The target is a DinB-like domain-containing protein.

Target sequence: MNTITPILETFRYNHFIMGLLTDDLSEKHAVWRMRGQTGSSVTWTVGHLCRLREETIHLLNGPQSKRFKKPISDALDADGSKEHDFQALMDVWNELHDGVERVLPDATEDIFQTVIKKPMAPPQVKTVLDALIFYGWHEAYHMGTMAMIRPH

Starting binder sequence: DDFDLEDLMKEVRSALSTNVDDMSAEELAKRIFKVAYLHWQLMLYIARNPDSKNVDELLKFARQLQHMIYQLLDKLIERRKQ

All structures and binding effects here are computational predictions, with no experimental measurements behind them.

## Step 1: R80→K

Would R80→K, in the binder's helix 3, strengthen its grip on the target?

Result: No, predicted binding stays roughly where it was. Arginine hydrogen-bonds to the backbone of target A147 and M148. Lysine keeps the M148 bond and rests against both residues, so it seems an adequate substitute. The starting design remains the incumbent, the best so far and the base for the next mutation.

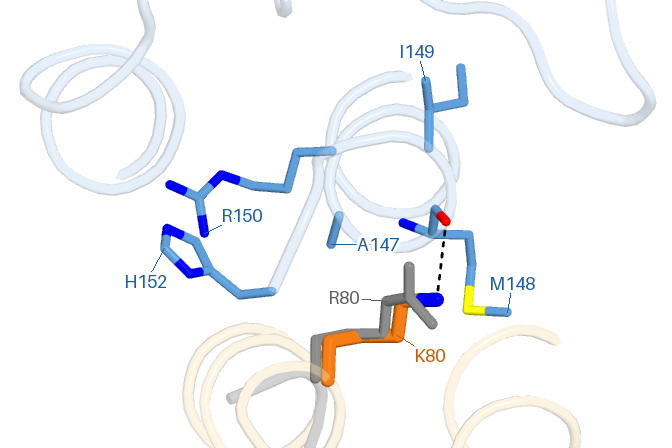
R80→K beside target A147, M148 and H152, with the old side chain gray, the new one orange and target residues blue. Dashes in these pictures mark polar contacts in a single prediction; a bond that most other predictions lack is treated as absent in the text.

## Step 2: Q66→T/K81→N

Is Q66→T/K81→N, in helix 3, affinity-enhancing, affinity-reducing or neutral?

Result: Affinity-reducing, by prediction. Binder Q66 hydrogen-bonds to target T10, while K81 only grazes target H152. The shorter threonine may not reach T10, but the variant cannot be placed reliably and neither mutation is tested alone.

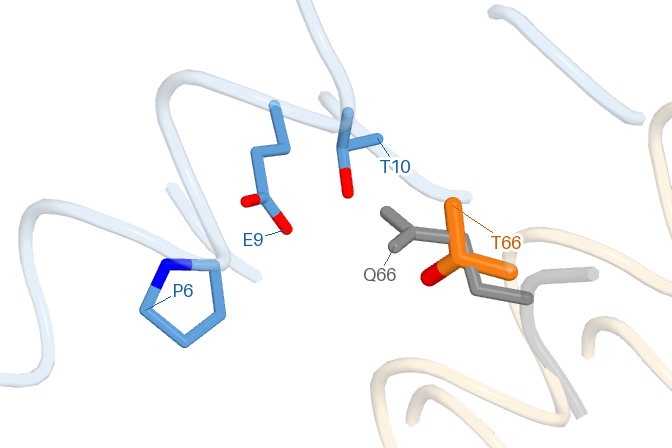
Q66→T with target P6, E9 and T10.

## Step 3: I69→P/Y70→W

Is binding worse or better with I69→P/Y70→W in helix 3?

Result: Predicted to be worse. Originally, binder I69 brushes target A140 and Y70 lies against target Y13. The new arrangement is uncertain. Proline could disrupt the helix, or tryptophan could be too bulky.

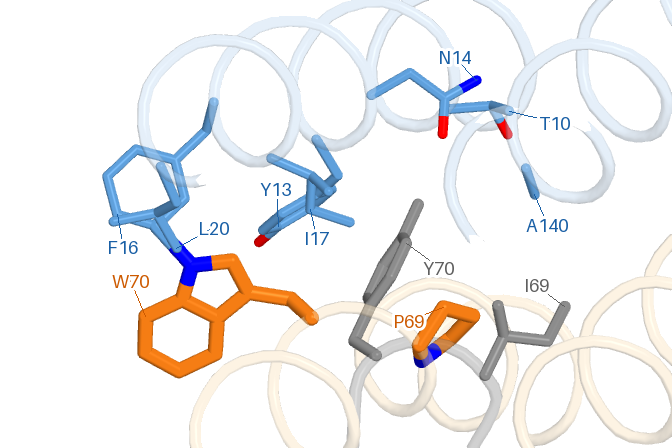
I69→P/Y70→W with target Y13, I17 and A140.

## Step 4: W40→F

Does W40→F, in helix 2, compromise binding?

Result: No, it is predicted to strengthen it. Phenylalanine gives up target P122 but keeps the hydrophobic patch of I133, F134 and W137. Binder F33 and Y37 now also meet W137, and binder A25 reaches target M148. The smaller ring may let the helix settle more snugly. This becomes the incumbent.

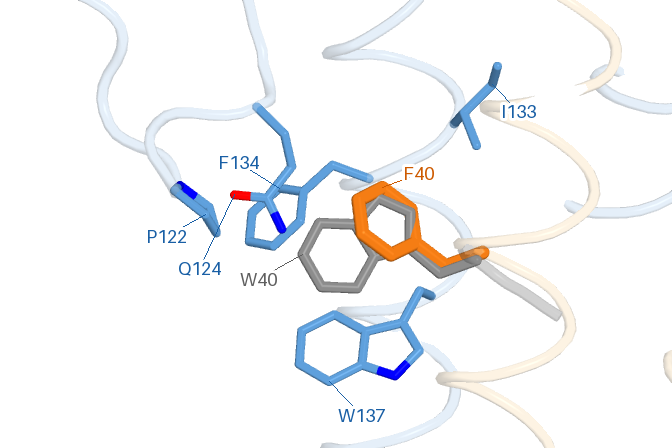
W40→F with target P122, I133, F134 and W137.

## Step 5: L44→F/R48→L

Should we worry about binding with L44→F/R48→L in helix 2?

Result: Yes, it is predicted to worsen sharply. Binder L44 sits against target Q124 and D130, while R48 bonds to the Q124 backbone and forms a salt bridge with D130. Leucine's side chain can make neither polar link, which may contribute, though no dependable structure emerges.

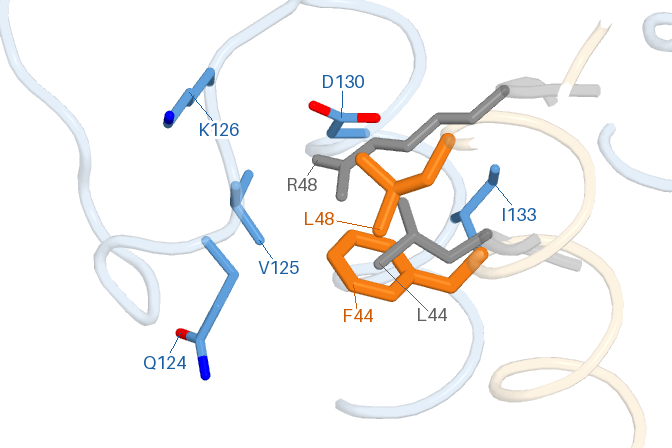
L44→F/R48→L with target Q124 and D130.

## Step 6: L44→Y/R48→F/H67→E

Would L44→Y/R48→F/H67→E tighten the grip?

Result: No, the modelled grip is much weaker, and the binder's placement is unresolved. Binder H67, in helix 3, has no persistent contact to lose. Suspicion falls again on added bulk at 44 and a nonpolar residue facing target D130, but the effects cannot be separated.

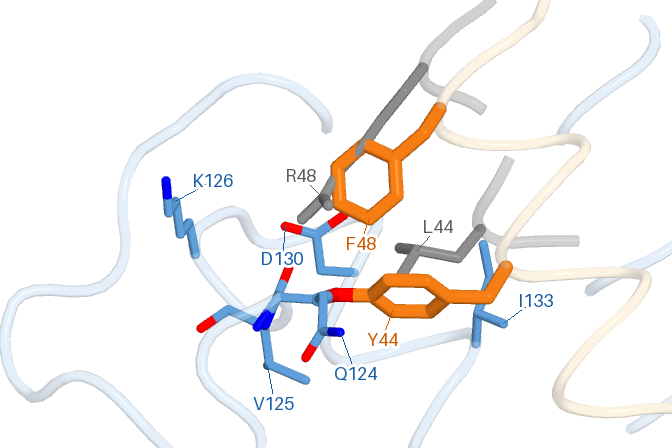
L44→Y/R48→F with target Q124, D130 and I133.

## Step 7: F40→Y/Y70→H/K81→E

Does F40→Y/Y70→H/K81→E raise affinity, lower it or leave it alone?

Result: It lowers predicted affinity greatly. In the incumbent, F40 occupies the hydrophobic patch, Y70 meets target Y13, F16 and I17, and K81 is peripheral. Extra polarity at 40 and 70 may suit those surfaces poorly, but there is no trustworthy geometry to check.

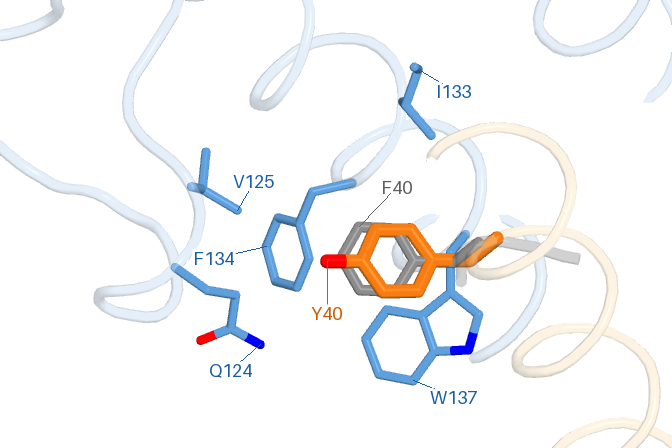
F40→Y with target I133, F134 and W137.

## Step 8: Y37→F

Is binding better or worse with Y37→F in helix 2?

Result: Neither, as the prediction is about the same. Both rings contact target W137, suggesting that the hydroxyl is dispensable. The incumbent keeps Y37.

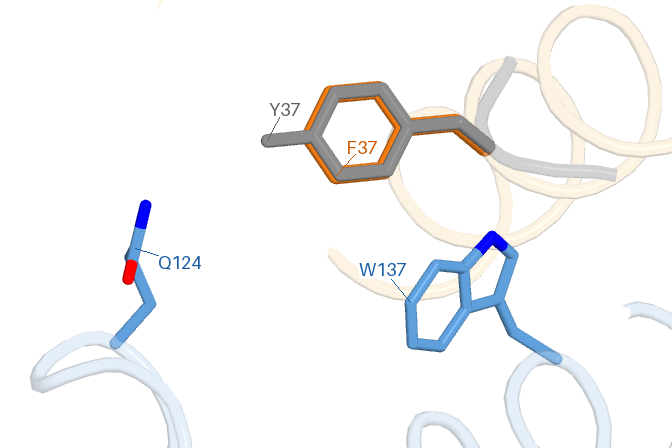
Y37→F with target Q124 and W137.

## Step 9: D2→H

Does D2→H, in helix 1, compromise binding?

Result: No, computed binding is essentially intact. Neither residue holds a lasting contact with the target, which probably explains the indifference. D2 stays.

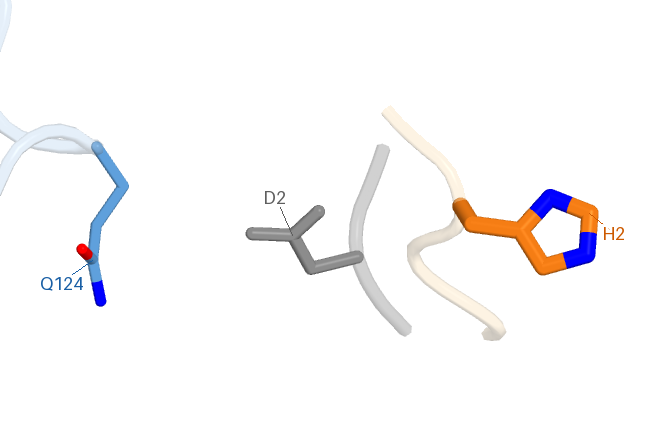
D2→H with target Q124.

## Step 10: R48→H

Is R48→H, in helix 2, a reason to worry about binding?

Result: No, it is expected to enhance it. Histidine replaces the salt bridge to target D130 with a hydrogen bond and close packing, and drops the bond to target Q124. Binder F40 gains target P122 and V125, while A36 eases away from target W137. A compact polar partner apparently serves D130 well. This is the new incumbent.

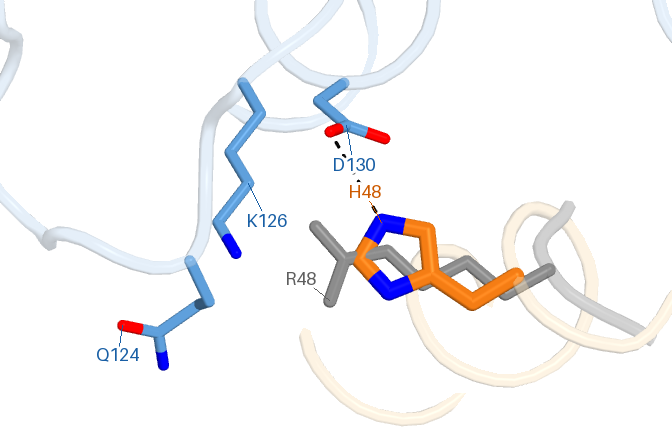
R48→H with target Q124, K126 and D130.

## Step 11: A36→Q

Would A36→Q, in helix 2, strengthen the grip?

Result: No, it weakens the predicted grip. Alanine only skims target W137 and A140, whereas glutamine presses against A140 and hydrogen-bonds to its backbone. However, binder F33 and Y37 lose target W137, and A25 loses target M148. With these neighbours, the new bond seems to cost more than it returns.

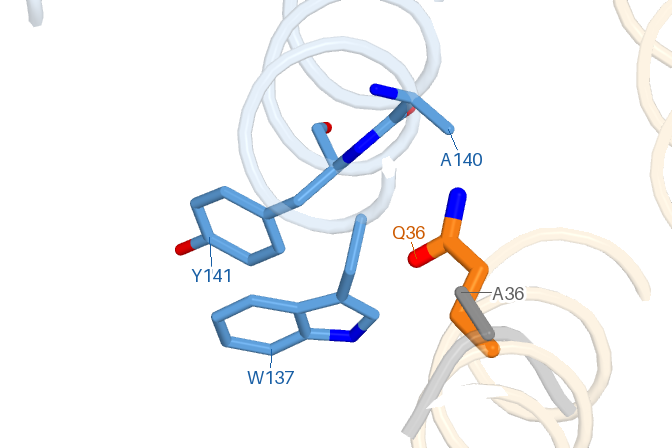
A36→Q with target W137, A140 and Y141.

## Step 12: Y37→M/A62→V/Q66→H

Is Y37→M/A62→V/Q66→H, spanning helices 2 and 3, affinity-enhancing, affinity-reducing or neutral?

Result: Affinity-reducing in the prediction. Binder M37 retains target W137, and V62 just reaches target P6. H66 lies against target E9, T10 and Y13 but lacks glutamine's hydrogen bond to T10. Binder R63 also loses its salt bridge to E9. These polar losses may explain the decline.

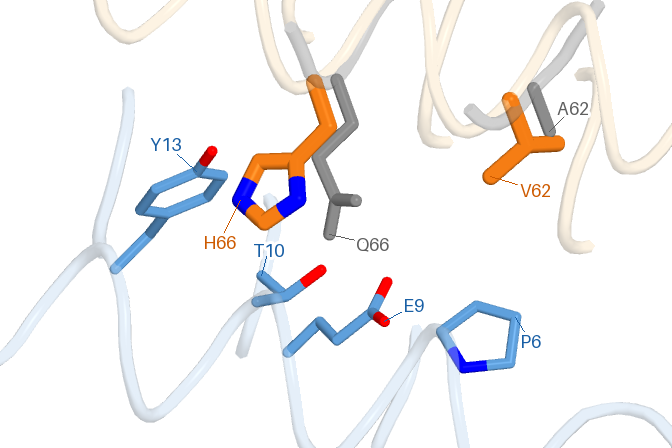
A62→V/Q66→H with target P6, E9, T10 and Y13.

## Step 13: Q66→H

Is binding worse or better with Q66→H alone?

Result: Predicted to be far worse. The same links to target T10 and E9 vanish, now traceable to one mutation. Histidine's packing appears to be a poor replacement for glutamine's flexible, hydrogen-bonding amide.

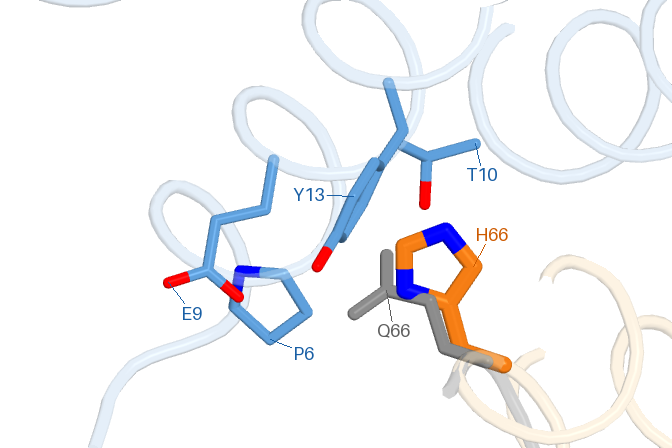
Q66→H with target E9, T10 and Y13.

## Step 14: A36→Q/Q66→H

Does the pair A36→Q/Q66→H compromise binding?

Result: Yes, modelled binding suffers. Binder Q36 bonds to the backbone of target A140, but H66 again lacks the bond to target T10. Elsewhere, contacts with target V125, M143 and M148 drop away, and one with M1 appears. The setback is milder than with Q66→H alone, hinting that Q36's effect depends on context.

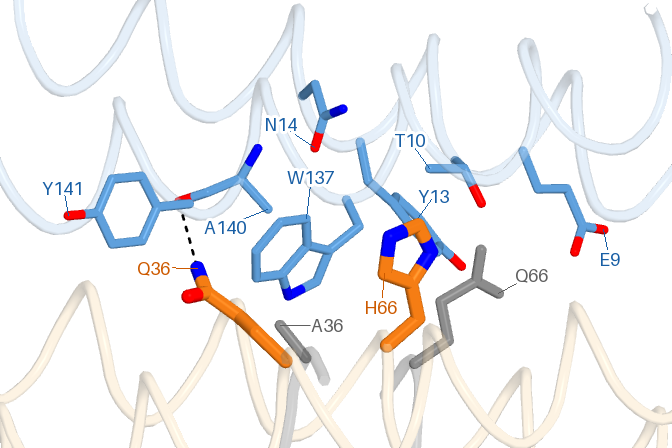
A36→Q/Q66→H with target T10, Y13, W137 and A140.

## Step 15: Y37→M/Y70→E/L73→Y

Should we fear for binding with Y37→M/Y70→E/L73→Y?

Result: No, it is predicted to improve. In helix 3, Y73 keeps leucine's contacts with target I17 and M143 and adds hydrogen bonds to the backbone of A140 and G144. Binder position 70 trades target I17 for Y13, making a hydrogen bond through its own backbone, and M37 holds target W137.

Tyrosine's mix of ring and hydroxyl may help offset losses that include binder R63's salt bridge, but no mutation earns the credit alone. All three enter the incumbent.

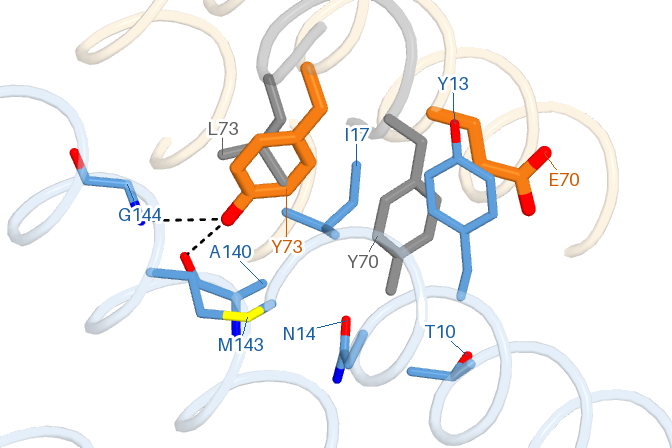
Y70→E/L73→Y with target Y13, I17, A140, M143 and G144.

## Step 16: A36→F/Q66→W/R80→Y

Would A36→F/Q66→W/R80→Y give a firmer grip?

Result: No, the computed grip is far weaker. Each ring finds a surface: F36 on target W137 and A140, W66 on target T10 and Y13, and Y80 on target A147, with a bond to its backbone. Yet the T10 hydrogen bond disappears, and binder F40 and H48 lose some packing. The combined bulk may unsettle the fit.

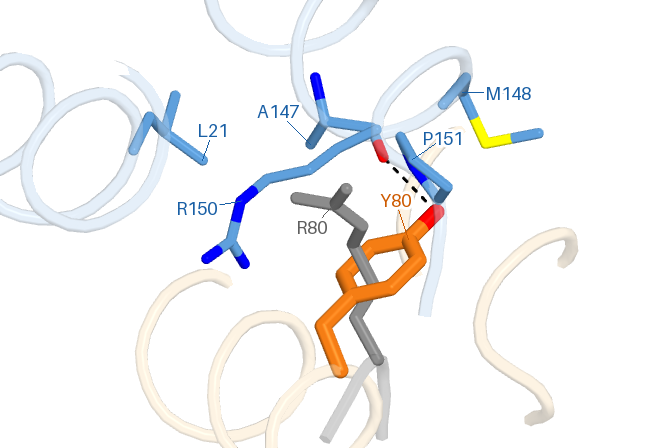
R80→Y with target A147, M148 and R150.

## Step 17: D4→T

Does D4→T, in helix 1, enhance affinity, reduce it or count as neutral?

Result: Neutral, by prediction. Neither side chain engages the target consistently, so the lost charge seems unimportant. The incumbent stands.

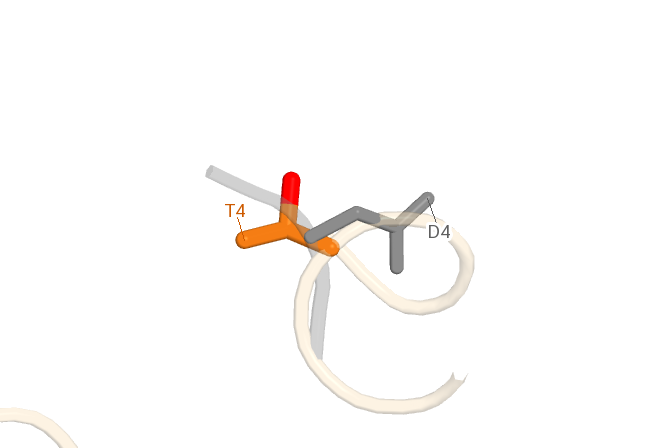
D4→T, with no target residue near enough to draw.

## Step 18: F3→Y

Is binding better or worse with F3→Y in helix 1?

Result: Neither, with predicted binding about level. The ring finds no stable partner on the target with or without a hydroxyl, and F3 stays.

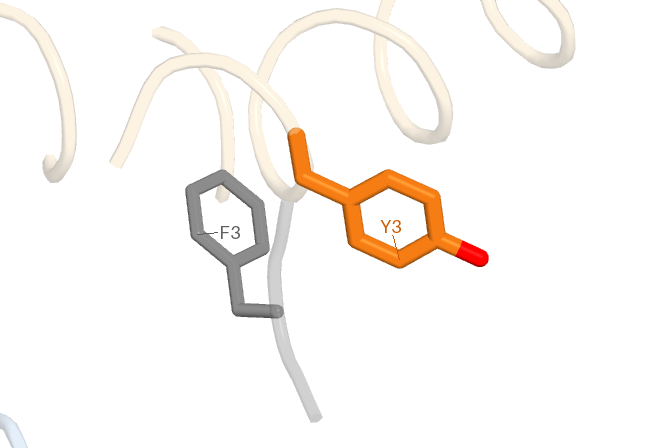
F3→Y, with the old binder overlaid on the new pose and no target residue near enough to draw.

## Step 19: D1→S/A36→Q

Does D1→S/A36→Q compromise binding?

Result: No, predicted binding is much stronger. At the binder's tip, serine gives up a glancing contact with target Q124. Q36 again bonds to the backbone of target A140. Binder F33 gains target G144 and R63 regains its salt bridge to target E9, though some packing against target M1, V125 and D130 is lost.

Why the contrast with step 11? The binder now carries M37, E70 and Y73, which may accommodate glutamine better, but D1→S could also contribute, and the contacts do not settle it. Both mutations are kept.

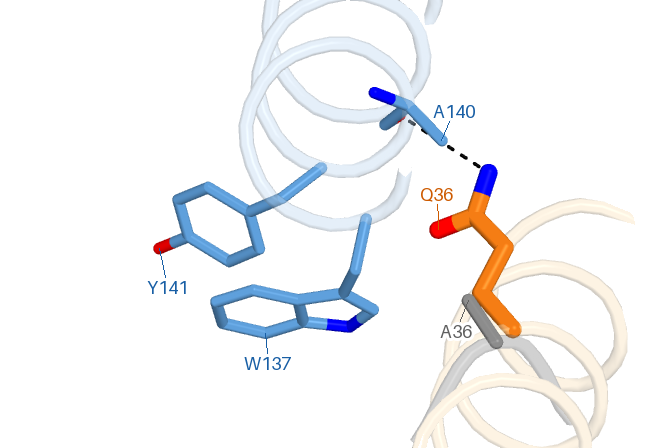
A36→Q with target W137, A140 and Y141.

## What the predictions favor

The best design overall carries D1→S/A36→Q/Y37→M/W40→F/R48→H/Y70→E/L73→Y. It has a confidently modelled interface and is predicted to bind far better than the start.

Final sequence: SDFDLEDLMKEVRSALSTNVDDMSAEELAKRIFKVQMLHFQLMLYIAHNPDSKNVDELLKFARQLQHMIEQLYDKLIERRKQ

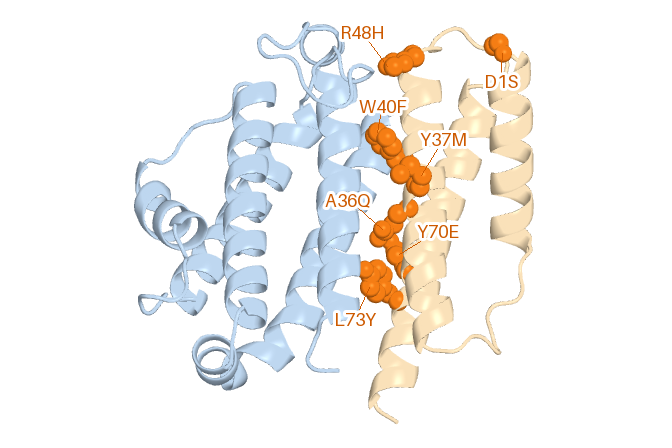
The final complex, with the target pale blue, the binder pale orange and side chains that differ from the start as orange spheres.

On binder helix 2, the predictions favor a hydrophobic face of moderate bulk. Phenylalanine at 40 beats tryptophan against target I133, F134 and W137, supported by binder F33, M37, M43 and L44. At 48 they favor a polar partner for target D130, with histidine ahead of arginine.

On helix 3, they favor keeping Q66 bonded to target T10, since every variant replacing it fares worse. Binder Q36, Y73 and R80 hydrogen-bond to the target backbone at A140, G144 and A147 respectively. Q36 and Y73 succeed only alongside other mutations, as do M37 and E70, so they are best carried over as a set.

The predictions discourage rings at 66, aromatics at 44 paired with nonpolar residues at 48 and, more tentatively, proline within helix 3. The mutations tried in helix 1 make little difference.